The binder covers a patch of a Neisseriaceae nicotinamidase where helices meet loops. The helices present a mixture of aromatic, aliphatic and polar side chains, and the loops carry both hydrophobic and acidic ones. The binder is a nanobody, numbered sequentially along its chain rather than by an antibody scheme.

Target sequence: MSIVAIDIHPQKTFSELCPDELPIPDALSIVPHLNRQAALADYRVITKDVHSDNAEWHIEHQNEYPALDKAQNWVNHAVLGSEGYENLPGLPASDSYDFLVHIGLENNVHTFGACFHDMAENISTGLIEWLQSRNASTLIVGGLATEYCVQATVLQLCWYGEWQVIVNLDACRSLNSAEASRAVQNMKKAGAIIVEHTDELAALLN

Starting nanobody: DVQLQESGGGLVQAGGSLRLSCAASGSILSLYGIGWWRQAPGKEREFVARIYIGDFKILADSVKGRFTISIDSAENTLALQMNRLKPEDTAVYYCFAKGDGDYWGQGTQVTVSS

A model of the two together, with the target as the first chain:
Amino acid sequence: MSIVAIDIHPQKTFSELCPDELPIPDALSIVPHLNRQAALADYRVITKDVHSDNAEWHIEHQNEYPALDKAQNWVNHAVLGSEGYENLPGLPASDSYDFLVHIGLENNVHTFGACFHDMAENISTGLIEWLQSRNASTLIVGGLATEYCVQATVLQLCWYGEWQVIVNLDACRSLNSAEASRAVQNMKKAGAIIVEHTDELAALLN
Amino acid sequence: DVQLQESGGGLVQAGGSLRLSCAASGSILSLYGIGWWRQAPGKEREFVARIYIGDFKILADSVKGRFTISIDSAENTLALQMNRLKPEDTAVYYCFAKGDGDYWGQGTQVTVSS
């Protein structure tokens, strides 16, 4: 039985370091909390958003949908090899994590969850299988953004696996506080345990 | 097994609106997710919109701002409100539920004339 910490998309593209991409307010403050929760775990996993700047999906939608200016901004974030792809300062290098999951290189079609590449949830990223191979019993989740990739990944983890999923809100940040509050309720409904402060984790893990 | 039954398709002029419904044989709120996919002639089935446990909604970028997905828990139905319809929205629309397996409805035709 193992404890696994999962750092969801803790990348510069989602912070004030890349103000022209998809900055999330106060995103950098999650770093000490991600490091502290990982110190309580046997393994540490990172998931990373990654996109190609020449994805065919952009081109097909750009002229049909006026709101695509915002969707175009989505596609221009976390480009492989760019600054936005890099981990937030203060986190380990990606190659020092026990497992790395990439999402978004394949057709970038509308998935936020880290467990699958596709919207039908039929093409695994390997995250669930890796966790099972380590006999994971408890998952400690943090990352960016609470109401998007964190929520989507937590719902997948709660549905497709048999483990205790804990979400540490100190290690999460959001674009919209009302949407984040709804996301917290959805994760609770799916069976996740929500803690507000990193200090609460040690007692819960006993 | 979950049985799904779509209704509300039809012919509509470009710029018009339609509302699709999907009735489920069991409680929709007990499903992991329920939503809509569509298939135009000669094309692969493509994702349109989904609601996960609770009210987490995801819409395809091609329909954001035009389509709204919702659950009527009193009627135990999934709805898709489609506004500002375009000819490229012409397709058979399928209700899809994910629970202990994948469940598909029979589909309802939506035709948008130019």

Every structure and binding outcome here is a computational prediction, not a measurement. Each candidate makes replacements in the nanobody and is compared with the incumbent, the best design so far.

## Candidate 1

Y52L + D55I, both in CDR2, is predicted to impair binding severely. In the starting design, Y52 hydrogen-bonds to target E121 and rests against L155, while the backbone of D55 bonds to target N186. Leucine cannot supply the tyrosine's hydroxyl, which may matter, but the candidate has no reliable pose in which to check.

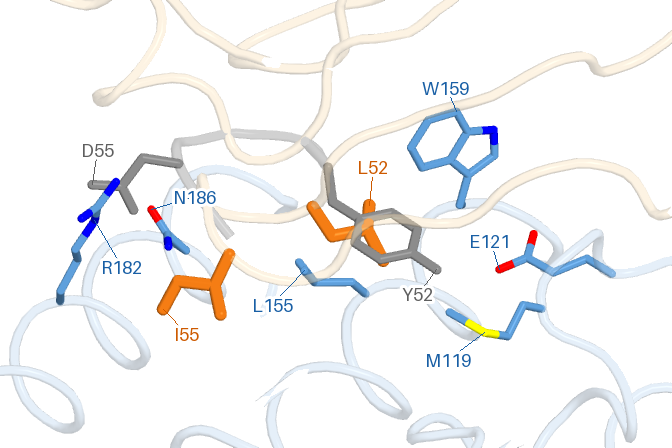
Y52L + D55I near target E121, L155, R182 and N186, with old side chains gray, new ones orange and target residues blue. The close-ups each come from a single predicted structure, whose polar contacts are dashed; a bond that most other predictions lack is treated as absent in the text.

## Candidate 2

A large loss of binding is predicted for Y32S + F56L. Y32, in CDR1, bonds to target E121 and lies against W159 and Y160. F56, in CDR2, covers the target's helical Q151, A152 and L155. The candidate cannot be placed with confidence, plausibly because smaller side chains leave both surfaces poorly covered.

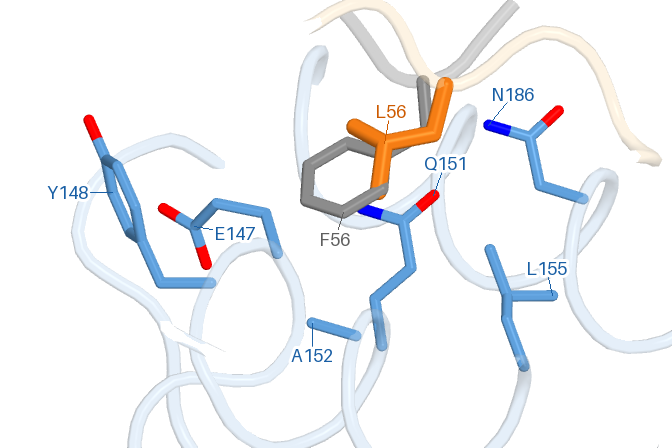
F56L beside target Q151, A152 and L155.

## Candidate 3

Y32K + F56L is also predicted to impair binding greatly. Lysine could in principle pair with target E121, but it lacks a flat face for W159 and Y160, and no dependable pose emerges. Since F56L recurs, it could account for both this result and the previous one.

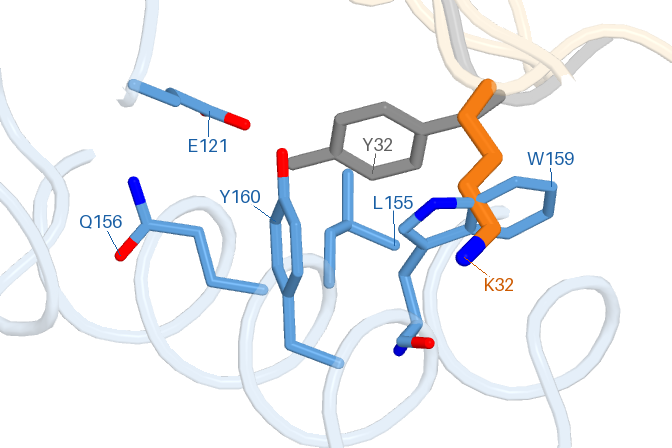
Y32K, overlaid on the earlier pose, near target E121, W159 and Y160.

## Candidate 4

With I53N + G54K in CDR2, predicted binding is heavily impaired. I53 sits against target W159 and A190, whereas asparagine only brushes L155, N186 and A190. G54 grazes target N186 and K189, and lysine finds no stable partner. The pose moves and binder Y52 leaves target L155, perhaps because the loop needs glycine's flexibility.

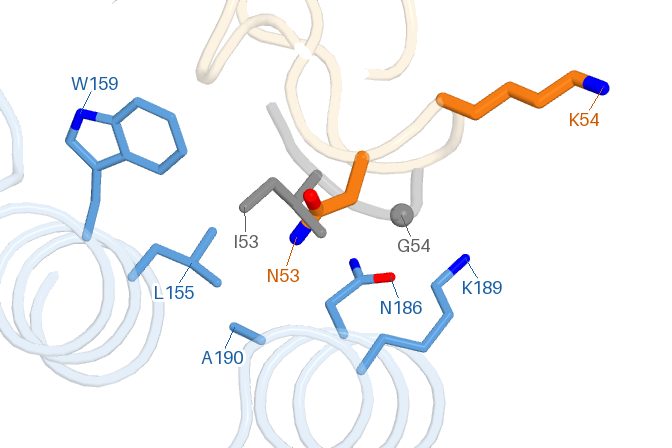
I53N + G54K near target W159, N186, K189 and A190.

## Candidate 5

G99S + D100S, in CDR3, is predicted to improve binding and becomes the incumbent. Both original residues only skim target W159; S99 still does, and S100 has no lasting contact. The gains appear elsewhere: binder D55 forms a salt bridge with target R182, and binder K98 bonds to the backbone of target E121. The serines may help indirectly, by letting the nanobody seat better.

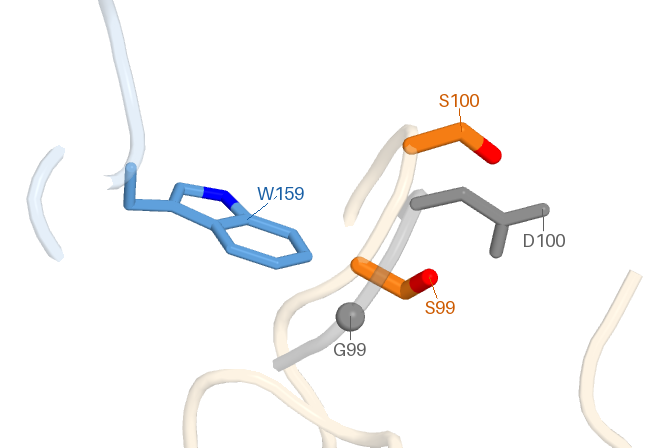
G99S + D100S beside target W159.

## Candidate 6

Y32R + D55Y is predicted to impair binding sharply against the new incumbent. There, Y32 touches target E121, L155, W159 and Y160, and D55 engages R182 and N186. The pose becomes uncertain. Arginine may fit the largely hydrophobic site poorly, and tyrosine has no charge to offer R182.

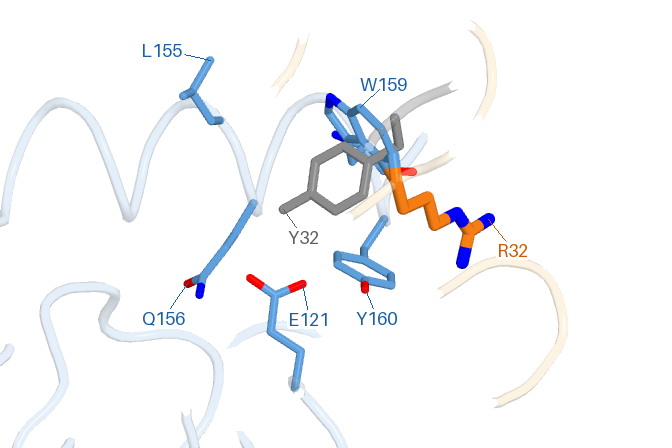
Y32R among target E121, L155, W159 and Y160.

## Candidate 7

For F56N + S99F, the prediction is strongly impaired binding. A small amide replaces the ring that covers target Q151, A152 and L155, and a bulky ring arrives where serine hardly reaches W159. Lost hydrophobic cover or crowding could be responsible, but there is no trustworthy pose to distinguish them.

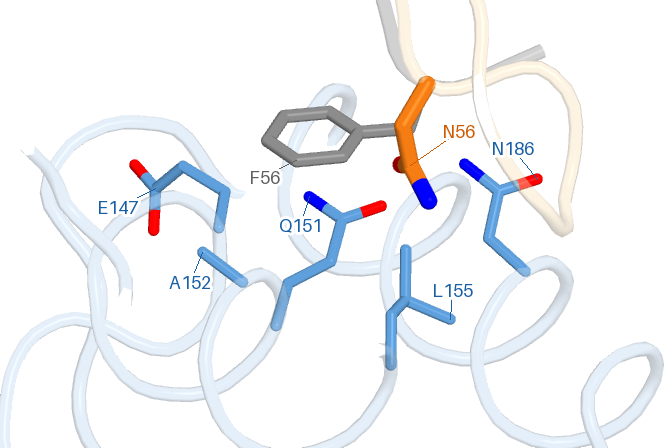
F56N, overlaid on the earlier pose, near target Q151, A152 and L155.

## Candidate 8

D55I + D102Y is expected to impair binding by a wide margin. Isoleucine cannot keep the salt bridge from D55 to target R182, and tyrosine replaces the CDR3 aspartate that bonds to target N122. The nanobody finds no convincing position, possibly because these polar sites are ill suited to hydrophobic bulk.

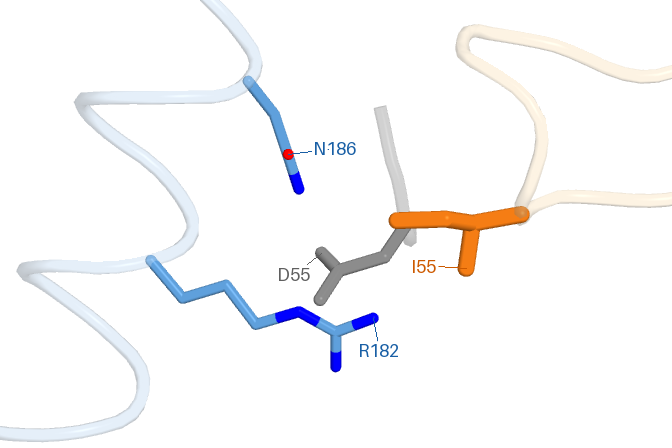
D55I beside target R182 and N186.

## Candidate 9

Predicted binding suffers badly with Y52F + D102L, and the pose is unresolved. Phenylalanine retains a ring for target L155 but loses the hydroxyl that bonds to E121. Leucine likewise cannot bond to target N122 as D102 does. The hydroxyl may be important, though this pair does not isolate it.

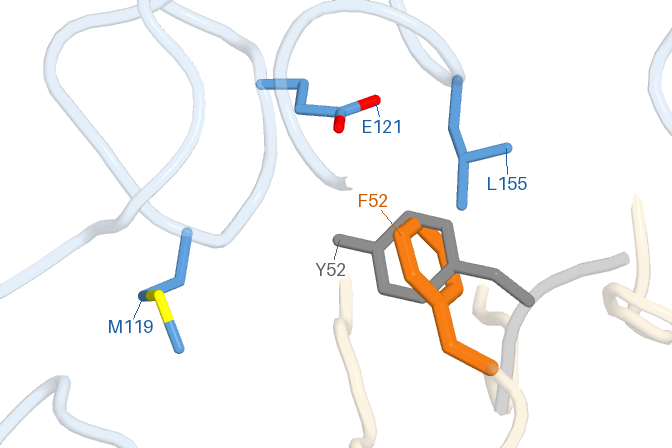
Y52F near target M119, E121 and L155.

## Candidate 10

Y32K + Y52N is predicted to impair binding drastically. Both tyrosines bond to target E121 while their rings meet L155 and, for Y32, W159 and Y160. The replacements can still donate hydrogen bonds, yet no credible pose results, suggesting that polarity cannot substitute for a tyrosine's shape and reach.

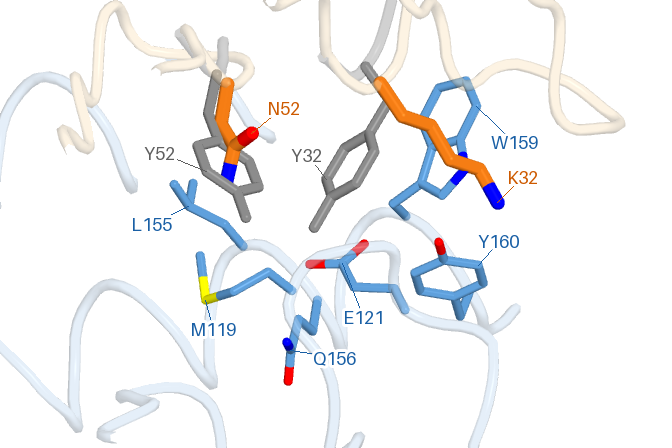
Y32K + Y52N, overlaid on the earlier pose, around target E121, L155 and W159.

## Candidate 11

I58H + D102L brings a steep predicted drop in binding. I58, in CDR2, nestles against the target's hydrophobic loop residues F112 and M119, where the more polar histidine is probably a poor match. D102L again removes the partner of target N122, and the doubtful pose leaves the cause open.

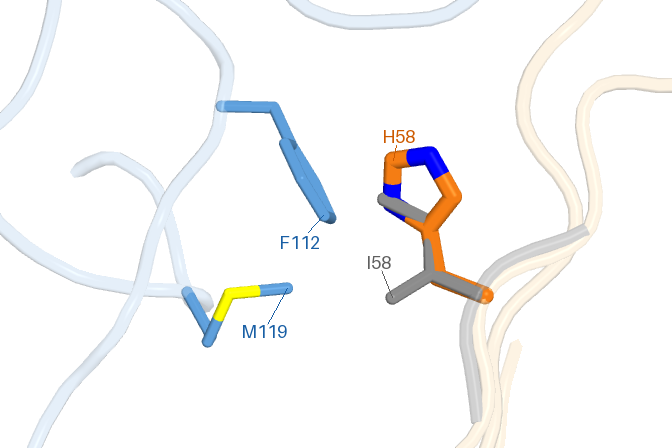
I58H, overlaid on the earlier pose, beside target F112 and M119.

## Candidate 12

Y32N + F56S is predicted to impair binding substantially. Small polar groups replace the rings facing target W159 and Y160 on one side, and Q151, A152 and L155 on the other. No placement is reliable, consistent with a need for broad side chains at one or both sites.

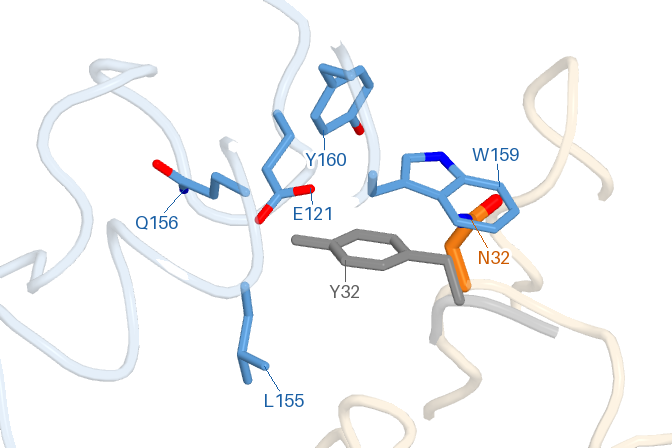
Y32N, overlaid on the earlier pose, near target E121, W159 and Y160.

## Candidate 13

S99L + D102S is predicted to impair binding, though less drastically. Leucine makes fuller contact with target W159 than serine does, and S102 preserves the bond to N122. However, binder K98 loses its bond to the backbone of target A120. Extra hydrophobic contact apparently does not repay a disturbance in CDR3.

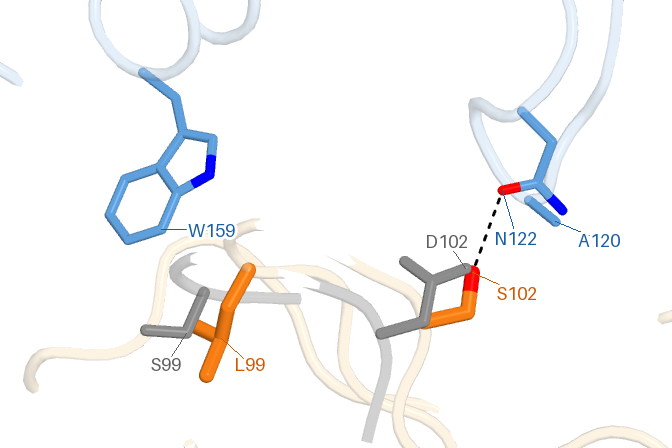
S99L + D102S near target A120, N122 and W159.

## Candidate 14

Although chemically conservative, D55E + F56M is predicted to impair binding severely. The longer acid pairs with target K189, giving up R182 and N186. Methionine keeps target Q151 and L155 but misses A152. Binder I53 gains contact with target W159, but Y52 loses its bond to E121 and I58 leaves M119. Exact shape seems to matter along CDR2.

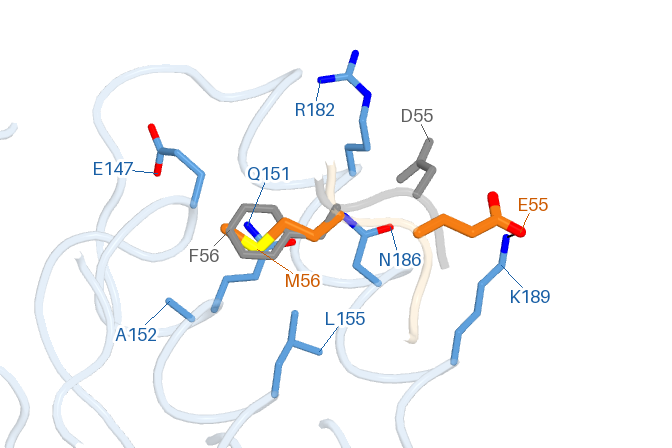
D55E + F56M near target Q151, A152, L155, R182 and K189.

## Candidate 15

The models predict greatly impaired binding for D55F + K98N, with no secure pose. Phenylalanine removes the charge that pairs with target R182. In CDR3, K98 bonds to target N122 and the backbone of A120 and E121, a span that asparagine is probably too short to cover.

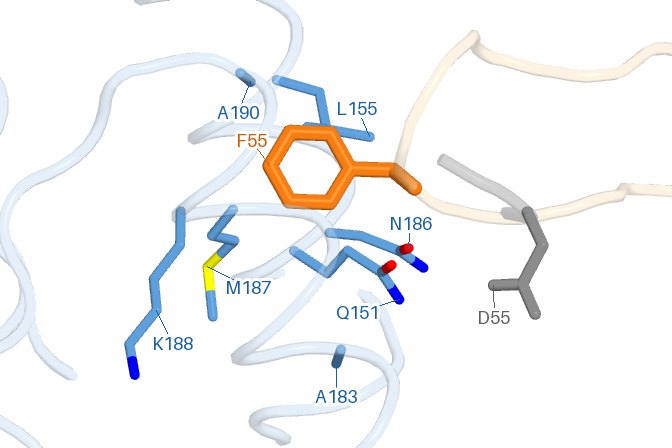
D55F, overlaid on the earlier pose, near target L155, A183 and N186.

## Candidate 16

I53Q + K98R is predicted to improve binding and replaces the incumbent. Glutamine trades isoleucine's contact with target K189 and A190 for glancing touches on L155, W159 and N186. Arginine keeps lysine's bonds to target A120, E121 and N122, and also lies against Y160 and bonds to it. Binder D102 lets go of N122. Arginine's broad, donor-rich tip is a plausible source of the gain, though neither replacement is tested alone.

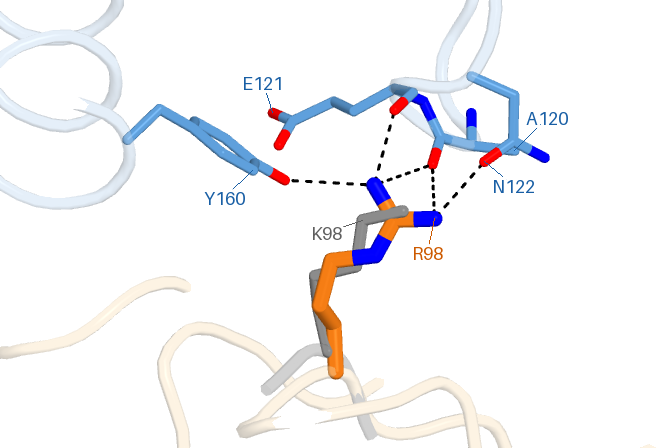
K98R among target A120, E121, N122 and Y160.

## What the target wants

Candidate 16 is the best overall, carrying I53Q + K98R + G99S + D100S. Its modelled interface is confident, and it is predicted to bind far better than the starting design.

Final nanobody: DVQLQESGGGLVQAGGSLRLSCAASGSILSLYGIGWWRQAPGKEREFVARIYQGDFKILADSVKGRFTISIDSAENTLALQMNRLKPEDTAVYYCFARSSGDYWGQGTQVTVSS

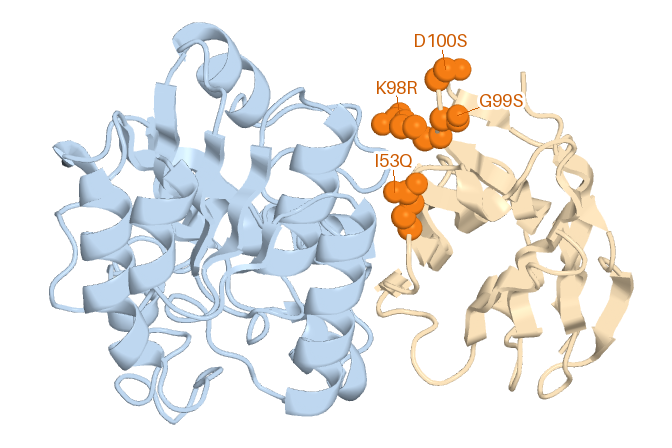
The final complex, with the target pale blue, the binder pale orange and side chains that differ from the start as orange spheres.

The predictions favor a binder that surrounds the target loop from M119 to N122. Binder Y32 and Y52 offer hydroxyls to E121, and the Y32 ring also meets W159 and Y160. A long, positive donor at binder position 98, preferably arginine, links that loop to Y160. Binder I58 and the framework's W37 and F47 give target M119 hydrophobic cover, while binder R50 bonds to its backbone; these last three positions are never varied.

On the target's helices, the predictions favor phenylalanine at binder position 56, against Q151, A152 and L155, and aspartate at 55, facing R182 and N186. Binder position 53 accepts glutamine, and small serines suit 99 and 100.

The predictions argue against removing the rings at 32, 52 and 56, lengthening or neutralizing D55, and adding bulk at 54, 99 or 102. Because all replacements come in pairs, these preferences for individual positions remain inferences.